Designing a minibinder against ribosomal protein mL53

The target is mL53 from Pseudococcidae (mealybugs), a protein of the large subunit of the mitochondrial ribosome.

Target sequence: MALKYTGTGTRSGGIYHAIKKQLDLLNLEPAKRITFQFDPFGDNALSMRHFLFIINGKQAWKTNPNCRIKTEIVCDRREPTIDVALNNGESILFKCRHFDHLDMIKLFNKYITVLAPKPVEVTPTAIQSKIIRKSAKK

The site spans a helical face (Arg49, Leu52, Phe53, Asn56), neighbouring strands, and loops carrying Pro40, Phe41 and the stretch from Val74 to Arg78.

The 93-residue starting binder: QYPYSKEELLKGYENYLETLEFLEKIKGKKDKKLKKAIKRAKRIIKLLKKSNPKPEDIKKISDKYIAKGKNGPMTDEIRELYDKELEELLKKN

Predicted complex (target, then binder):
């Protein structure tokens, strides 16, 4: 029996609304395969798990039922990554040590969703595999 | 820099279990390897809650299997071996 996931906290409306807004834009059509690689014991594992839940959700699935979602669980506490293989043969690698799941949805929309052939409200600008990580942390 | 503590392992295994249970929900309940991993994780969580292992013994097991993973991603087989050795340690303590 497959029911919708219910990972909402219900008491944090601002975060929920921001997530919902980005989730409504999410379009997996340009993606052929999305590979999550992370250590459930490592840094940022909770955020990776939340985005994994989002990408496997019914709303995302409807945008591209043929997109393959792969999960590789590792045990060496390496930096979590999301590798998006595009239909055009290119790929984009997100290094996710410092991103929460809202950040991940926003980045996906900025660099993958905009490639969809449907009407896109955000203009395509300098999109390429330049994103290694969003935060400049040391 | 906390040493390999019971509490850290418990938190990690709880997150691991939640990840595995979500994957089972997505894939359906016919993946026997996934079912076995879930059962192992549940047993280890239960044992962690009621045992009192020495941190140095946990560290010895962890270092052994972390070293095996340094040159590439740790596989399900390595995780299974780690889990079995940890389970035996926890049963003794």
């Amino acid at each position: 029996m497959a029911l919708k996931y219910t990972g909402t906290g219900t008491r944090s409306g601002g975060i929920y609304h921001a997530i919902k807004k980005q989730l409504d834009l999410l379009n997996l059509e340009p993606a052929k395969r999305i590979t999550f690689q992370f250590d459930p014991f490592g840094d940022n594992a909770l955020s990776m798990r939340h985005f994994l839940f989002i990408i496997n959700g019914k709303q995302a699935w409807k945008t591209n039922p043929n997109c393959r979602i792969k999960t590789e669980i590792v045990c060496d506490r390496r930096e979590p990554t999301i590798d998006v293989a595009l239909n055009n043969g290119e790929s984009i690698l997100f290094k996710c040590r410092h991103f929460d799941h809202l950040d991940m949805i926003k980045l996906f929309n900025k660099y993958i969703t905009v490639l969809a052939p449907k009407p896109v409200e955000v203009t395509p600008t300098a999109i390429q595999s330049k994103i290694i990580r969003k935060s400049a942390k040391k | 820099q906390y040493p390999y503590s019971k509490e850290e392992l418990l938190k990690g295994y709880e997150n691991y279990l939640e990840t595995l249970e979500f994957l089972e929900k997505i894939k359906g309940k016919k993946d026997k390897k996934l079912k076995k991993a879930i059962k192992r994780a549940k047993r280890i969580i239960k044992l962690l809650k009621k045992s009192n292992p020495k941190p140095e013994d946990i560290k010895k097991i962890s270092d052994k299997y972390i070293a095996k993973g340094k040159n590439g991603p740790m596989t399900d087989e390595i995780r299974e071996l780690y889990d079995k050795e940890l389970e035996e340690l926890l049963k003794k303590n």

The binder meets the site mainly through its first helix, helped by a loop and its fourth helix. All structures and outcomes here are computed predictions rather than measurements. Each design is made from, and compared with, the best so far, called the baseline.

The first design combines Y13I and N15M, and predicted binding is reduced. In the baseline, binder Tyr13 rests on target Phe41, while binder Asn15 hydrogen-bonds to target Arg49 and the Pro40 backbone. The variant cannot be placed reliably, so the lost ring and lost amide are only likely causes.

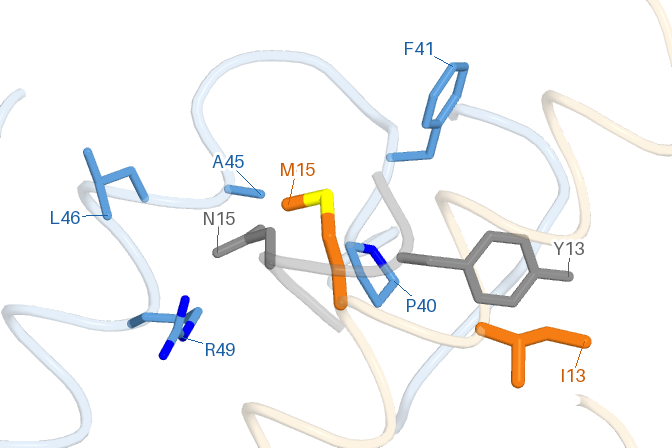
Y13I and N15M near target Pro40, Phe41 and Arg49, with old side chains gray, new ones orange and target residues blue. Throughout, dashed lines are the polar contacts of just the one model drawn; the description keeps to bonds found in a majority of the models.

With G12V and P73Q, the design underperforms in silico. Binder Gly12 only grazes target Pro40 and Phe41, and binder Pro73 brushes target Glu72, Val74 and Arg78. No dependable complex emerges, and such light contacts do not explain the loss.

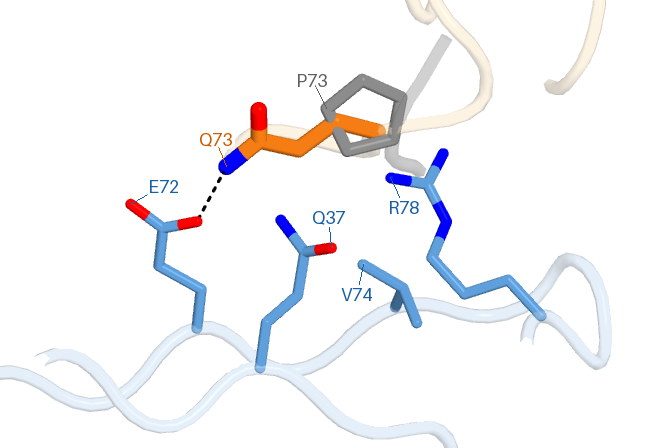
P73Q beside target Gln37, Glu72, Val74 and Arg78.

Y16F with R79D reduces predicted binding. Binder Tyr16 lies against target Pro40, Phe41 and Ile73, and binder Arg79 against target Phe41 and Cys75. The new arrangement is uncertain. Phenylalanine drops the hydroxyl, aspartate shortens the side chain and reverses its charge, and either could matter.

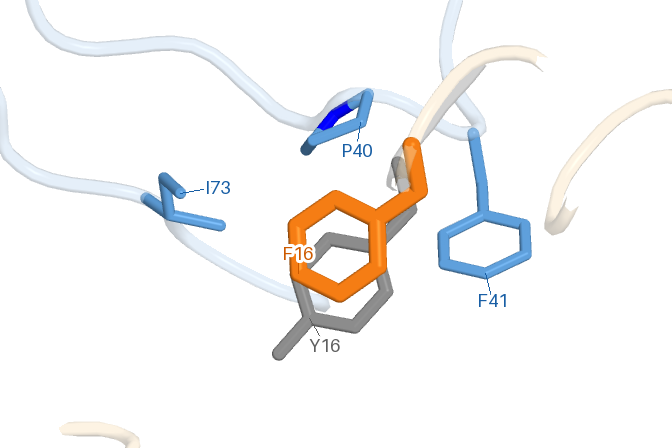
Y16F, laid onto the earlier design's pose, with target Pro40, Phe41 and Ile73.

The pair G12P and E18R underperforms in silico. Binder Glu18 forms a salt bridge with target Arg49, which an arginine would be expected to repel. Proline may also distort the first helix, though there is no trustworthy pose to check either idea.

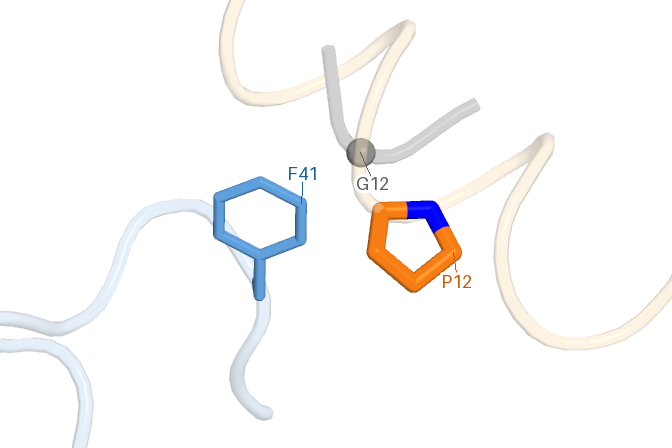
G12P next to target Phe41.

G12K and G72L leave predicted binding unchanged. Binder Lys12 leans on target Phe41 and hydrogen-bonds to its backbone. Binder Leu72 keeps glycine's bond to target Arg78, which needs only the main chain. Binder Tyr2 and Thr19 gain packing, and binder Asn15 trades its bond to target Arg49 for one involving backbone. The added contacts bring no net benefit, so the starting design remains the baseline.

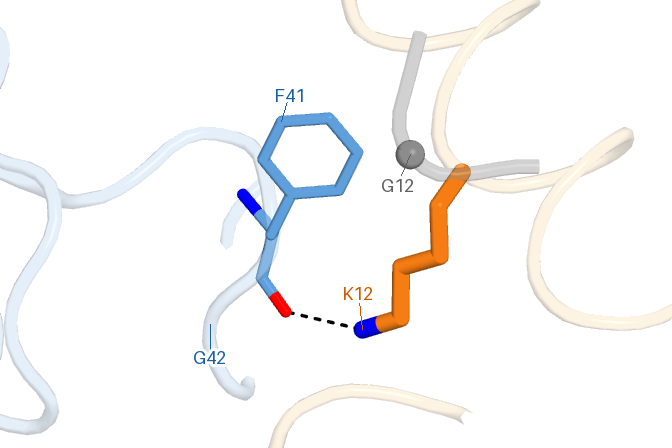
G12K with target Phe41 and Gly42.

For E18N with R79E, predicted binding is reduced. Neutral asparagine cannot keep the salt bridge to target Arg49, and glutamate puts an acid where arginine lay on target Phe41 and Cys75. Both are plausible costs, although the binder's placement is unresolved.

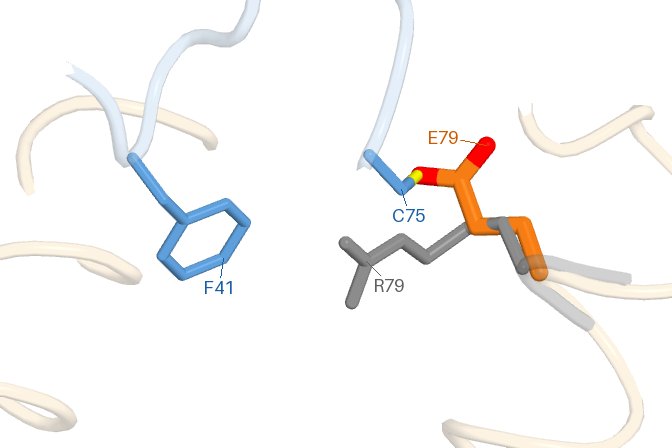
R79E, overlaid on the earlier design's pose, with target Phe41 and Cys75.

A design carrying L9Y and F22Y underperforms in silico. Binder Leu9 just reaches target Phe41, while binder Phe22 sits on target Leu52, Phe53 and Asn56. A hydroxyl may suit that largely nonpolar patch poorly, but the variant gives no reliable structure to confirm it.

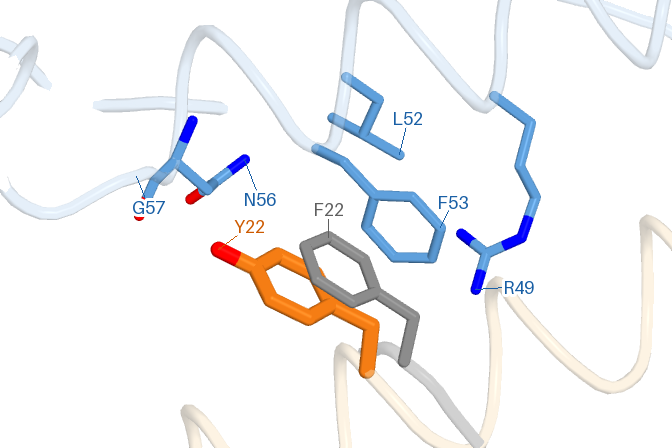
F22Y facing target Arg49, Leu52, Phe53 and Asn56.

L9V and R79K together reduce predicted binding. Both positions lie by target Phe41, and the edited binder finds no settled orientation. Lysine keeps the charge but lacks arginine's flat guanidinium group, so shape may count here, unless the shorter valine is responsible.

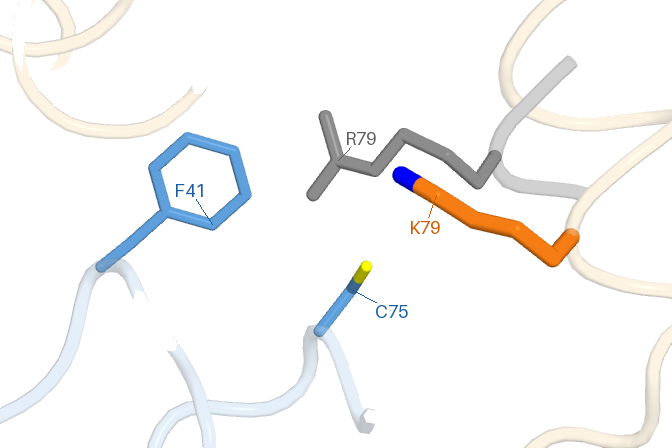
R79K beside target Phe41 and Cys75.

With F22L and E24Y, predicted binding is improved, and this design becomes the baseline. Binder Leu22 keeps the contacts with target Leu52 and Phe53 and meets Arg49 in place of Asn56. Binder Tyr24, on the same helix, has no lasting contact with the target. Leucine may fit well along the arginine's aliphatic stem, but neither edit is tested alone.

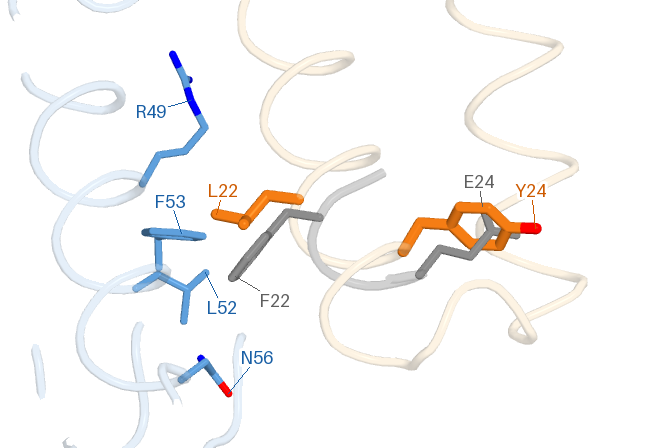
F22L and E24Y with target Arg49, Leu52, Phe53 and Asn56.

After L20V and L22F, predicted binding is unchanged, and neither edit is kept. Binder position 20 skims target Ile73 with either side chain, and the restored phenylalanine returns to target Leu52, Phe53 and Asn56. This cautions against crediting leucine alone for the preceding gain.

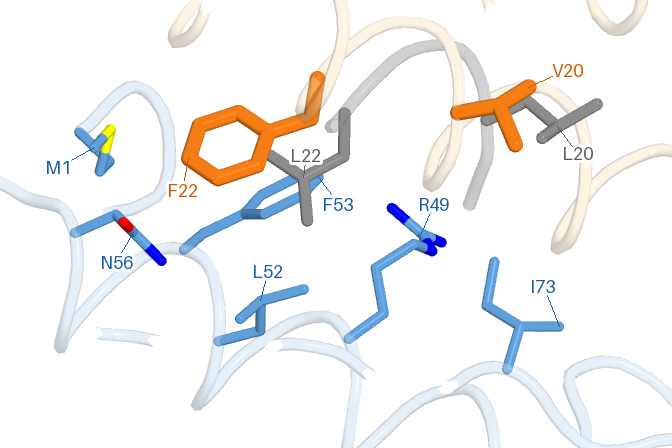
L20V and L22F with target Arg49, Leu52, Phe53, Asn56 and Ile73.

L20N plus L22M underperforms in silico. Binder Met22 covers target Arg49, Leu52 and Phe53 as leucine did, binder Asn20 still skims target Ile73, and binder Tyr2 picks up target Arg77. These contacts do not explain the result; asparagine's low helix propensity is one possibility.

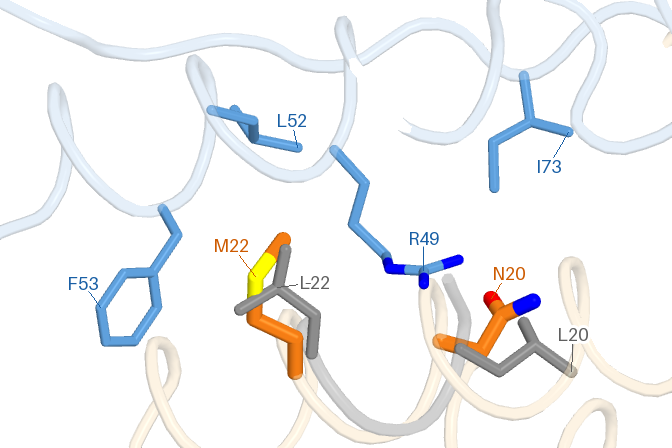
L20N and L22M with target Arg49, Leu52, Phe53 and Ile73.

Y4P with L22P greatly reduces predicted binding. Binder Tyr4 is a loop residue with no regular partner, whereas Leu22 lies in a helix against target Arg49, Leu52 and Phe53. Proline there probably disrupts both helix and packing, and no credible pose remains.

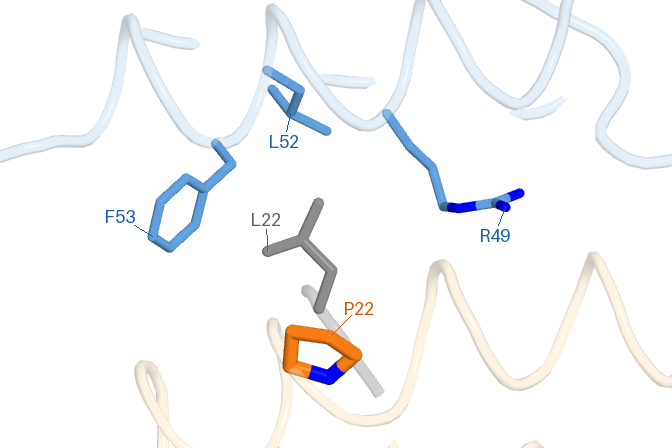
L22P, laid onto the earlier design's pose, with target Arg49, Leu52 and Phe53.

The design with Y13K and R79V underperforms in silico by a wide margin. Both original side chains press on target Phe41 in the baseline. The variant cannot be positioned with confidence, perhaps because that ring loses flat partners on both the first and fourth binder helices.

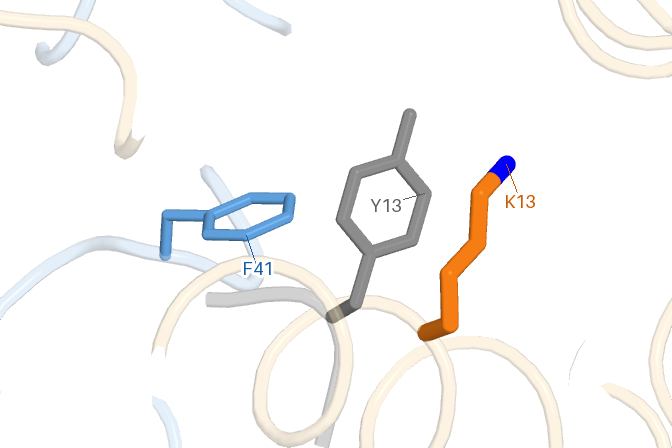
Y13K next to target Phe41.

With P3Y and L22F, predicted binding is sharply reduced. Binder Pro3 rests on target Arg77 and binder Leu22 on the target's helical patch, but their replacements have no dependable placement. Because L22F was tolerated alongside L20V, suspicion falls on the loop edit P3Y or on the combination.

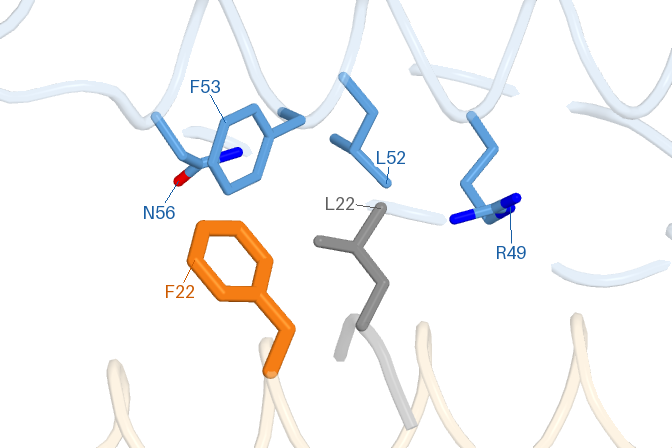
L22F facing target Arg49, Leu52, Phe53 and Asn56.

K25I with P73Y outperforms the baseline in silico, and both edits are carried forward. Binder Pro73 lay against target Glu72; tyrosine instead hydrogen-bonds to target Gln37 and Glu72 and packs against Val74. In the same loop, binder Asn71 gains a backbone hydrogen bond to target Arg78, and binder Gly72 pairs backbone to backbone with target Cys75. Binder Tyr2 also meets target Arg77. Binder position 25 has no steady contact before or after, so the loop is the likelier, though unproven, source of the gain.

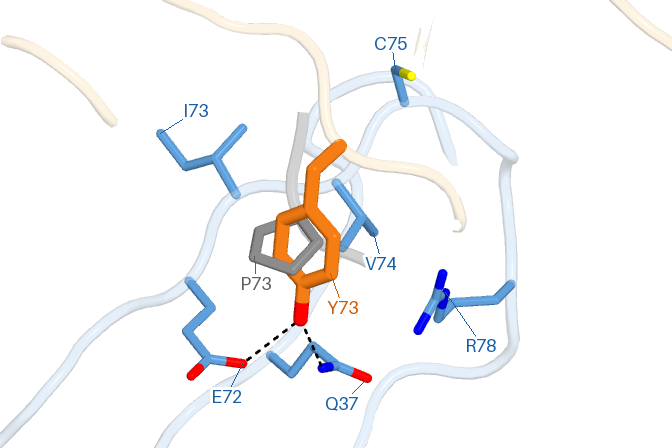
P73Y among target Gln37, Glu72, Val74, Cys75 and Arg78.

I44V and K68L improve predicted binding and join the baseline. They sit in the binder's second and third helices, and neither position holds a target contact before or after. Binder Tyr73 adds packing against target Glu72. An indirect effect through the binder's fold is possible, but the contacts leave the cause open.

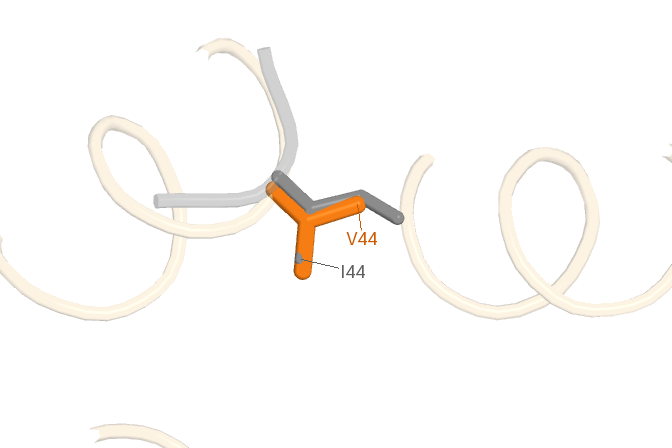
I44V, with no target residue near enough to draw.

The combination N15Q and M74P underperforms in silico and is not kept. Binder Gln15 retains only the backbone hydrogen bond with target Arg49, and binder Pro74 loses methionine's contact with target Cys75. The binder shifts, and its loop gives up bonds from Asn71, Gly72 and Tyr73 to target Arg78, Cys75 and Gln37, respectively. New packing on target Ile73, Asp76 and Arg77 apparently does not compensate.

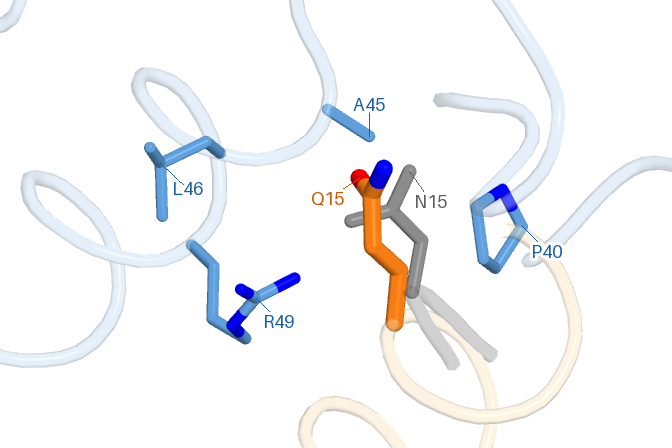
N15Q near target Pro40, Ala45, Leu46 and Arg49.

The best design overall carries F22L, E24Y, K25I, I44V, K68L and P73Y, and it far outperforms the start in silico.

Final sequence: QYPYSKEELLKGYENYLETLELLYIIKGKKDKKLKKAIKRAKRVIKLLKKSNPKPEDIKKISDKYIALGKNGYMTDEIRELYDKELEELLKKN

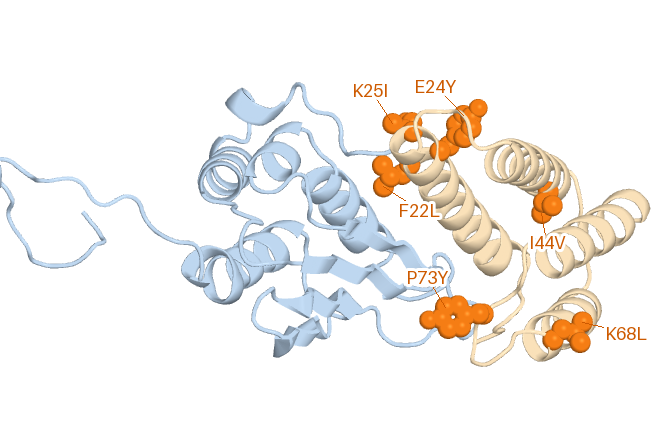
The final complex, with the target pale blue, the binder pale orange and side chains that differ from the start as orange spheres.

The predictions favor a binder helix that covers target Pro40 and Phe41 with aromatic side chains, here Tyr13 and Tyr16, and meets target Arg49 with a short amide and an acid, Asn15 and Glu18. Binder Thr19 fits against target Phe38, Pro40 and Ile73. Farther along, the helix presents nonpolar residues: leucine or phenylalanine at 22 on target Leu52 and Phe53, leucine at 23 on target Thr71, and isoleucine at 26 on target Leu52 and Asn56. The predictions also favor a binder loop that makes backbone hydrogen bonds with target Cys75 and Arg78, with tyrosine at 73 reaching target Gln37 and Glu72 and methionine at 74 resting on Cys75.

Because edits came in pairs, what to avoid is less certain. The computed results argue against proline in the binder's first helix, loss of the acid facing target Arg49, replacement of the binder's tyrosines or Arg79 around target Phe41, and changes that pull the loop from its hydrogen bonds.